Side-chain swaps in a nanobody against 3-phosphoglycerate kinase

The target is a protein identified as 3-phosphoglycerate kinase, possibly a single domain of it. The site is a set of strands and adjoining loops where nonpolar side chains lie among charged ones.

Target sequence: MKKCCAALLLCLPFTAMAYPIDVEKELTGVKVDYTAYDTAYDIGAITLNNYGQVPAACKVMFRNGPEAPRVRRVNVPAGKSVDVTAKFNRQIIKLRILLDCKAE

Starting nanobody: EVQLVESGGGLVQPGGSLTLSCAASGFTISTPNMAWYRQAPGKKRELVAYIETTSDPFYMKSVKGRFTISRDNAKNSVYLQMNSLRAEDTAVYYCAAFSLGYEYDYWGQGTLVTVSS

All structures and outcomes here come from comparing computed models, and none is measured. Numbering is sequential along each chain rather than by an antibody scheme, and residues belong to the binder unless marked as the target's.

In the starting model, CDR2 lies against target Lys59, Met61, Val71 and Arg73, while CDR3 meets target Ala68, Pro69, Arg70 and Asn89. Framework residues add contacts with the strands.

1. Were the binder to take on Tyr50Ile and Tyr102Ser, the predicted result would be a large loss of binding relative to the start. Tyr50 in CDR2 rests on target Met61, Pro69 and Val71, and Tyr102 in CDR3 on target Ala68 and Arg70. The smaller replacements may cover this surface less well, but the design cannot be placed reliably on the target.

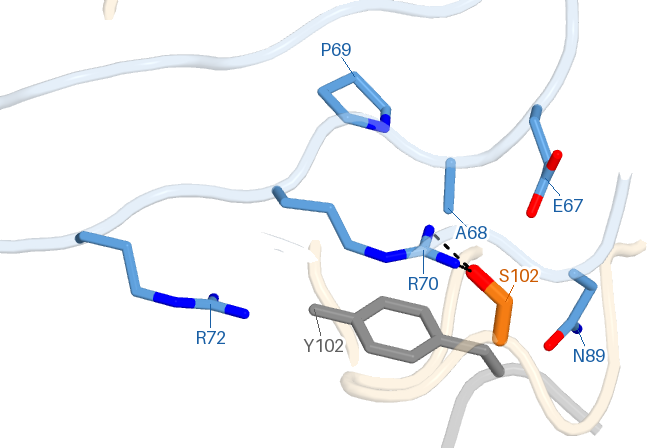
Tyr102Ser near target Ala68, Arg70 and Asn89, with the old side chain gray, the new one orange and target residues blue. Each close-up shows one of several predicted models, with close polar atoms joined by dashes; only those that persist from model to model count as bonds in the text.

2. Against the starting design, Glu52Leu with Phe98Trp is predicted to make a far poorer binder. Leucine cannot keep the salt bridge from Glu52 in CDR2 to target Arg73, and tryptophan adds bulk where Phe98 in CDR3 meets target Ala68 and Pro69. Either could matter, and no dependable pose emerges.

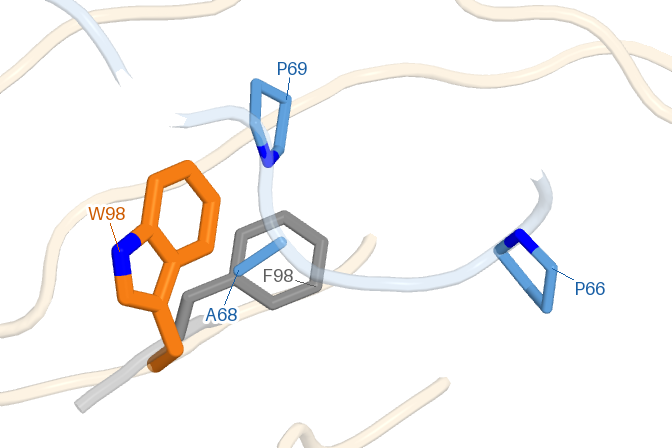
Phe98Trp, overlaid on the earlier pose, beside target Pro66, Ala68 and Pro69.

3. One would expect the design with Phe98Thr and Tyr104Ser to bind much more weakly than the start. CDR3 loses two rings, one lying on target Ala68 and Pro69 and the other, Tyr104, lacking a stable target contact. Removing both may leave the loop poorly supported, although the new placement is too uncertain to show this.

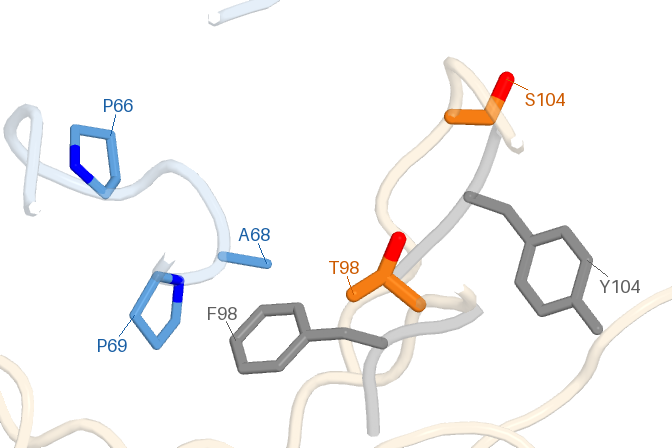
Phe98Thr and Tyr104Ser with target Pro66, Ala68 and Pro69.

4. With Pro32Tyr in CDR1 and Leu100Val in CDR3, the binder is predicted to hold the target less firmly. Neither original residue touches the target consistently, and the design has no trustworthy pose, so contacts do not explain the loss.

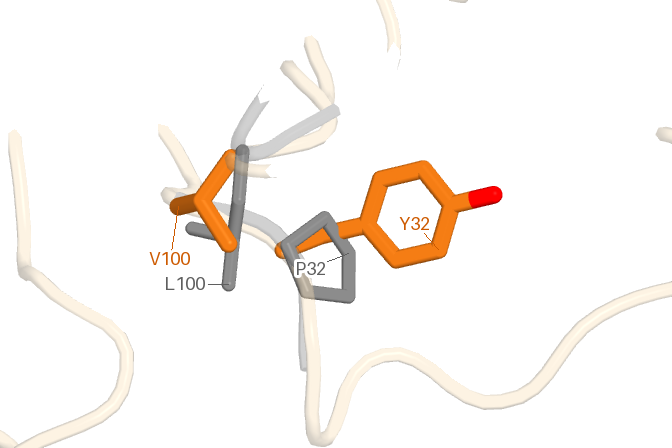
Pro32Tyr and Leu100Val, overlaid on the earlier pose, with no target residue near enough to draw.

5. If the binder takes on Glu52Asp and Tyr102Gly, its modelled engagement with the target is roughly preserved. The shorter Asp52 keeps the salt bridge to target Arg73 but no longer reaches target Val71. Gly102 gives up the tyrosine's packing and the backbone hydrogen bond to target Asn89, and Ser55 loses its hydrogen bond to target Arg73. New salt bridges from Asp56 to target Lys59 and Arg73 may compensate. The start remains the best design so far.

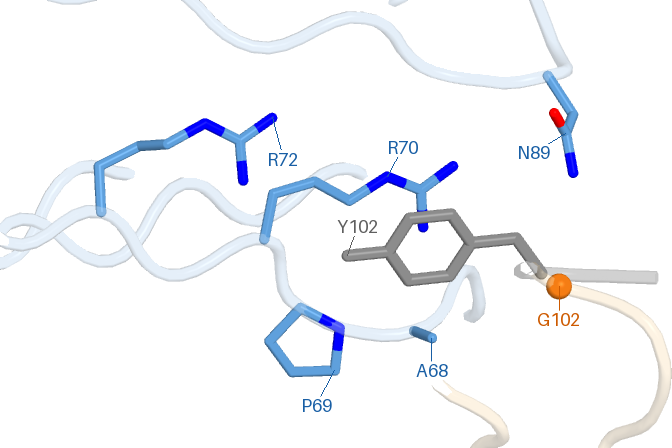
Tyr102Gly with target Ala68, Arg70 and Asn89.

6. Glu52Lys with Tyr102Arg is expected to lower affinity sharply. Lysine replaces the acid paired with target Arg73, and arginine replaces the ring lying against target Arg70. Repulsion between positive charges is a plausible cause, though no reliable complex is available to confirm it.

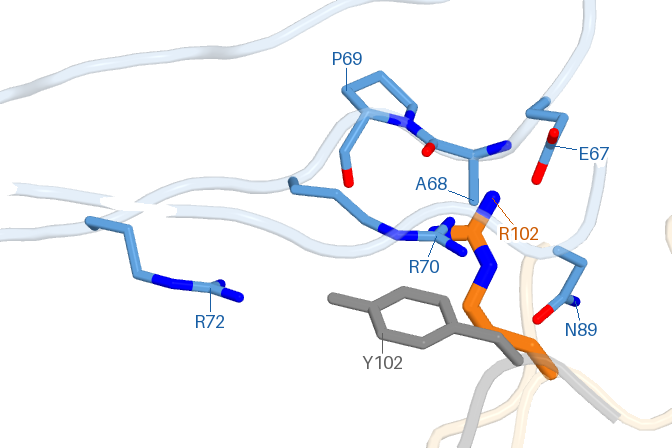
Tyr102Arg, overlaid on the earlier pose, near target Ala68, Arg70 and Arg72.

7. Were the binder to adopt Phe58Gln and Tyr102Ser, the computed result would be much weaker binding. Phe58 in CDR2 covers target Lys59, Met61, Val71 and Leu98, a largely nonpolar patch that probably suits a polar amide poorly. The ring at 102 goes too, and the design finds no convincing placement, so the two effects are not separated.

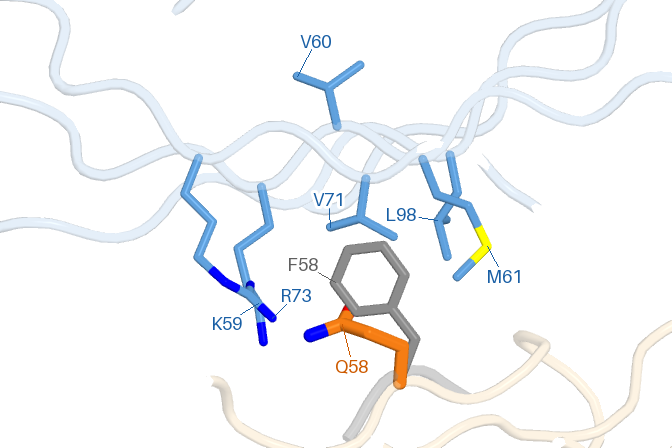
Phe58Gln, overlaid on the earlier pose, among target Lys59, Met61, Val71 and Leu98.

8. Against the best design so far, Glu52Tyr with Ser55Lys is predicted to leave a much poorer binder. Both original residues engage target Arg73, by a salt bridge and a hydrogen bond respectively. The new geometry is unresolved, but removing an acid while adding a base probably disfavors an approach to this arginine.

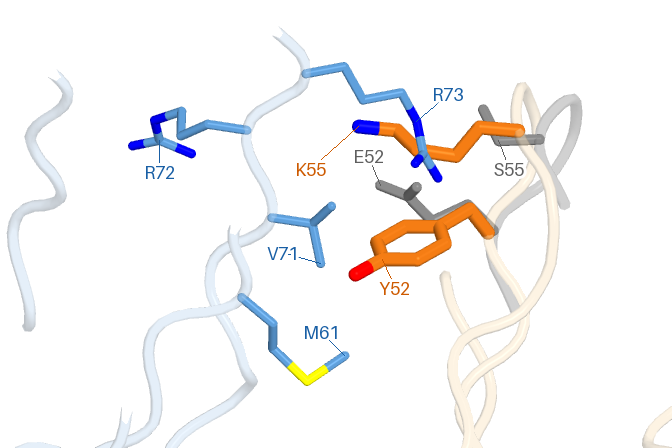
Glu52Tyr and Ser55Lys, overlaid on the earlier pose, near target Val71 and Arg73.

9. One would expect the design with Ser55Asp and Tyr102Met to bind more weakly than the start. Aspartate might seem a good substitute for a serine bonded to target Arg73, and methionine could in principle pack on target Ala68 and Arg70 as tyrosine does. No secure pose supports either idea, and the loss remains unexplained.

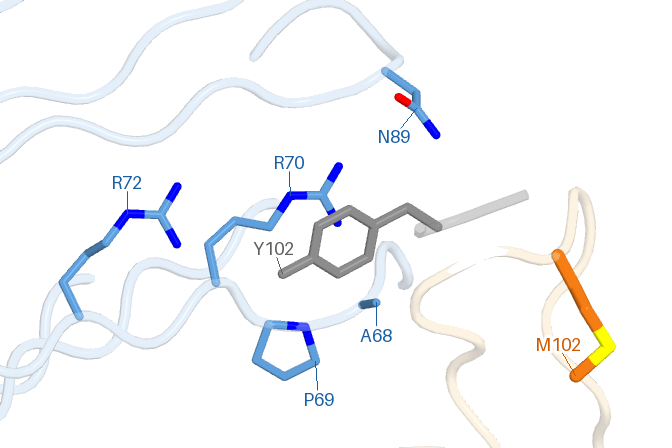
Tyr102Met, overlaid on the earlier pose, beside target Ala68, Arg70 and Asn89.

10. With Tyr50Asn and Tyr102Phe, the modelled binder holds the target far less firmly. Position 102 loses only a hydroxyl, whereas position 50 trades a ring on target Met61, Pro69 and Val71 for a small polar group. The latter seems the likelier cause, though it is not tested alone and the pose is uncertain.

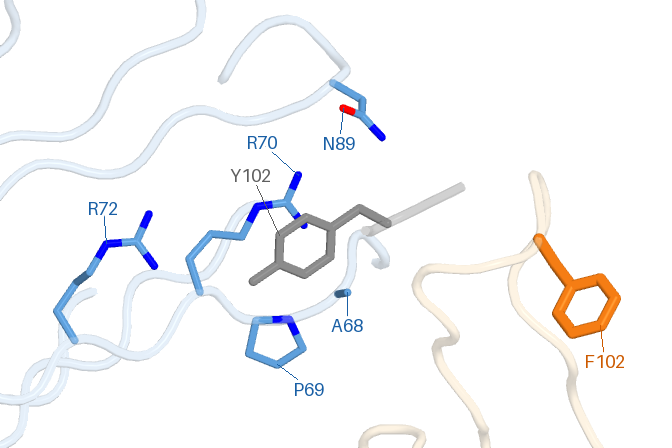
Tyr102Phe, overlaid on the earlier pose, with target Ala68, Arg70 and Asn89.

11. If the binder takes on Ser55Gly and Phe98Thr, its predicted engagement is enhanced. Gly55 drops the hydrogen bond to target Arg73, Thr98 only grazes target Ala68, and some packing on target Met61 and Val71 is lost. In exchange, Asp56 forms salt bridges with target Lys59 and Arg73, and Tyr102 gains a main-chain hydrogen bond with target Ala68. Glycine's flexibility may help CDR2 present Asp56. Both swaps are carried forward.

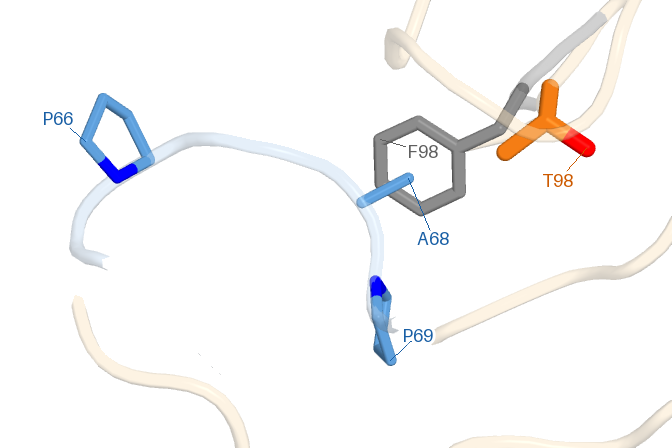
Phe98Thr beside target Pro66, Ala68 and Pro69.

12. Asp56Ser, Phe58Trp and Tyr104Val together are expected to lower affinity greatly from the new best design. Serine cannot form Asp56's salt bridges, tryptophan may crowd target Met61 and Val71, and valine removes a ring that now rests on target Ala68 and Pro69. With no reliable pose, the share of each is unknown.

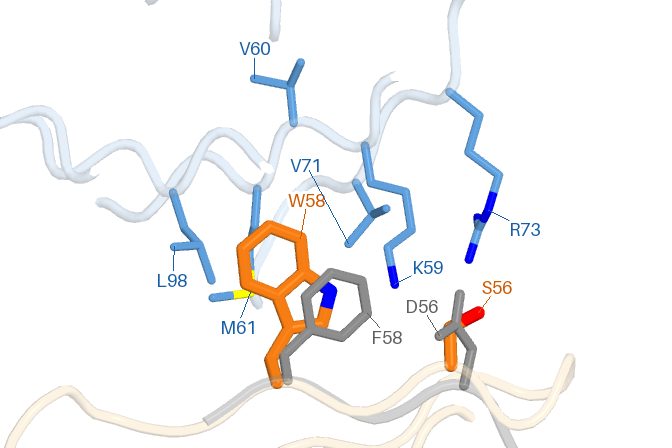
Phe58Trp and Asp56Ser, overlaid on the earlier pose, near target Lys59, Met61, Val71 and Arg73.

13. Were the binder to take on Phe58Leu and Glu103Thr, the predicted result would be a large loss of binding. Leucine is nonpolar, but its branched shape may fit target Lys59, Met61 and Val71 less well than the ring. Glu103 in CDR3 sits near the like charge of target Glu67 yet hydrogen-bonds to target Asn89, so replacing it could remove a useful bond along with a repulsion. The new contacts cannot be assigned.

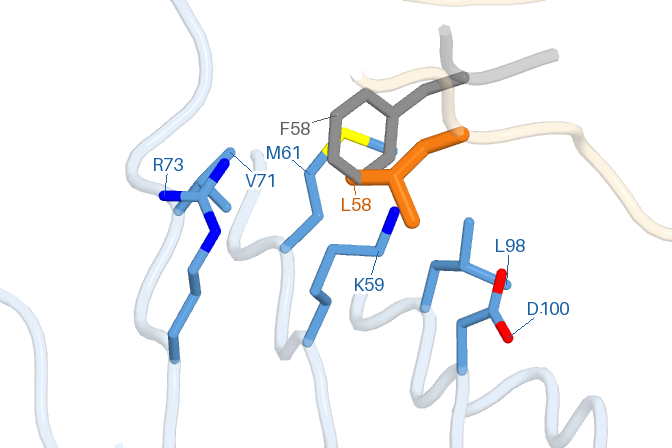
Phe58Leu among target Lys59, Met61, Val71 and Leu98.

14. Against the best design so far, Tyr50Thr with Thr98Ser is predicted to give a far poorer binder. Tyr50 here lies on target Pro69, while Thr98 hardly reaches target Ala68. Although the design has no settled placement, the result fits a need for a large side chain at 50, as in designs 1 and 10.

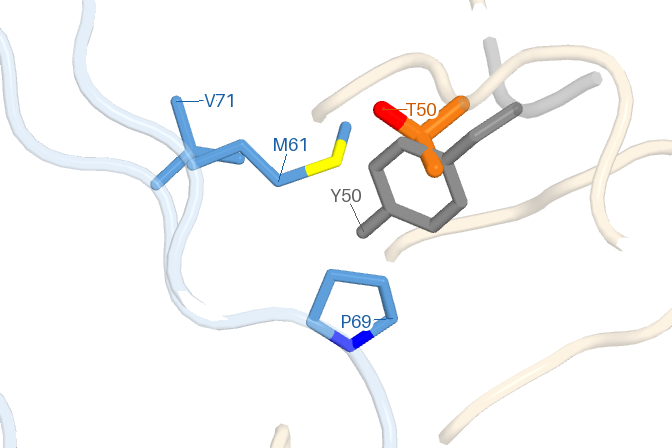
Tyr50Thr with target Met61, Pro69 and Val71.

15. One would expect the design with Tyr102Val and Glu103His to bind much more weakly than design 11. Tyr102 leans on target Arg70 and makes backbone hydrogen bonds with target Ala68 and Arg70, while Glu103 bonds to target Asn89. Changing both neighbors may distort this stretch of CDR3, but the model offers no dependable arrangement to inspect.

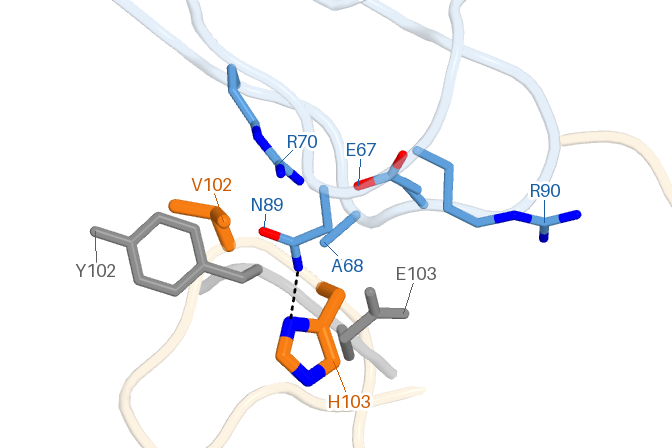
Tyr102Val and Glu103His near target Glu67, Ala68, Arg70 and Asn89.

16. With Gly101Ser and Tyr104Phe, the binder is predicted to hold the target more firmly. Gly101 in CDR3 only brushes target Ala68, Pro69 and Arg70, whereas Ser101 makes a backbone hydrogen bond to target Asn89. Phe104 keeps the packing on target Ala68 and Pro69, which suggests the hydroxyl is dispensable. Serine may also steady the loop, though neither swap is isolated. Both are kept.

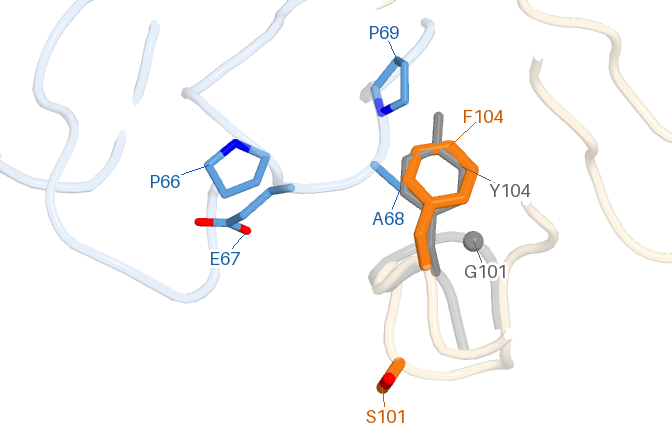
Gly101Ser and Tyr104Phe with target Pro66, Glu67, Ala68 and Pro69.

17. If the binder takes on Pro32Tyr, Phe58Met and Thr98Phe, its computed engagement is enhanced over design 16. Flexible, unbranched Met58 keeps contact with target Lys59, Met61 and Val71 and also reaches target Leu98. The restored Phe98 covers target Ala68 and Pro69, while Tyr32 makes no lasting contact. Leu47 and Tyr50 regain target Met61, and Tyr50 also target Val71. This fuller nonpolar packing may outweigh losing the Ser101 hydrogen bond and the packing of Lys61 and Lys64 on target Glu24 and Glu26, respectively. All three swaps are carried forward.

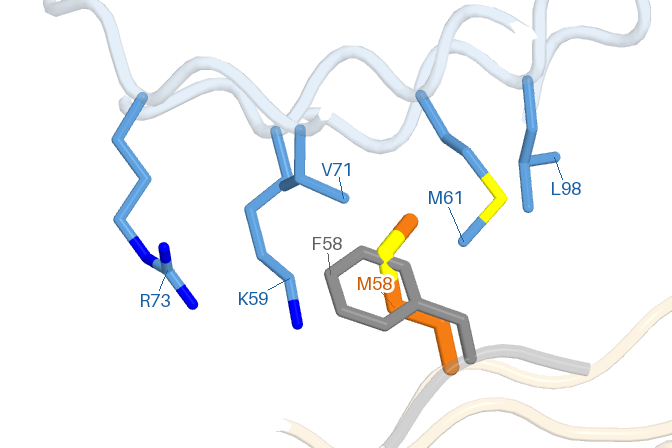
Phe58Met among target Lys59, Met61, Val71 and Leu98.

18. Pro57His with Phe98Val is expected to lower affinity substantially. Pro57 in CDR2 lightly touches target Lys59, whereas His57 has no consistent partner. Val98 meets target Pro66 instead of target Ala68 and Pro69, and the binder shifts. Leu47 leaves target Arg63, Asp56 loses its salt bridge to target Lys59, and Tyr102 its backbone bond to target Asn89. Since the similarly sized threonine is tolerated at 98 in design 11, losing proline's rigidity may contribute. Neither swap is kept.

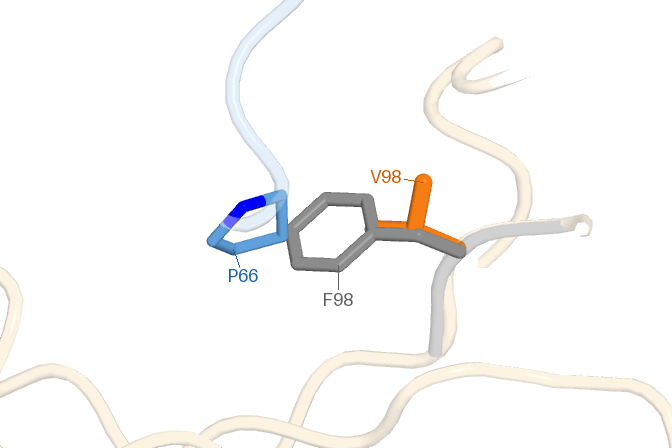
Phe98Val near target Pro66, with the old binder overlaid on the new pose.

Design 17 is the best overall and is predicted to bind far better than the start, with a confidently modelled interface. Its net swaps are Pro32Tyr, Ser55Gly, Phe58Met, Gly101Ser and Tyr104Phe.

Final sequence: EVQLVESGGGLVQPGGSLTLSCAASGFTISTYNMAWYRQAPGKKRELVAYIETTGDPMYMKSVKGRFTISRDNAKNSVYLQMNSLRAEDTAVYYCAAFSLSYEFDYWGQGTLVTVSS

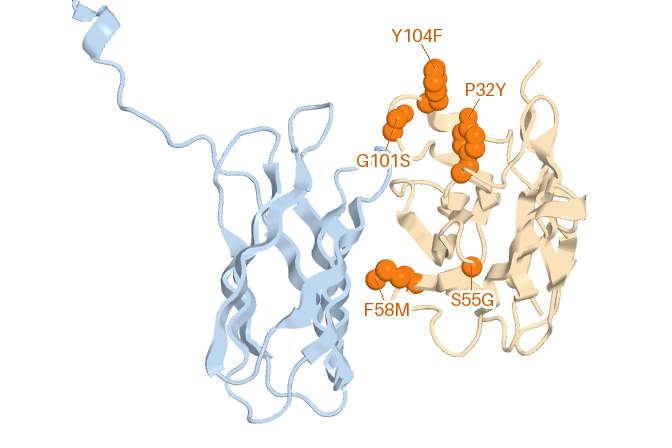
The final complex, with the target pale blue, the binder pale orange and side chains that differ from the start as orange spheres.

Because every design combines swaps, preferences at single positions are inferences. On the strands, the predictions favor covering the patch around target Met61 and Val71 with Leu47, a large aromatic residue at 50, and methionine or phenylalanine at 58. They favor complementary charges around this patch, with acids at 52 and 56 facing target Arg73, Asp56 also reaching target Lys59, and Lys64 facing target Glu26. A small, neutral residue suits position 55.

Against target Ala68, Pro69 and Arg70, the predictions favor an aromatic CDR3, with Phe98 and Tyr102 making contact, a ring retained at 104, and a backbone hydrogen bond to target Asn89. The rings at 98 and 102 can each be spared in some combinations. The predictions disfavor smaller residues at 50, loss of the acids at 52 or 56, added positive charge near the target's arginines, and the tested combinations that replace Pro57 or Glu103 or put glutamine, leucine or tryptophan at 58.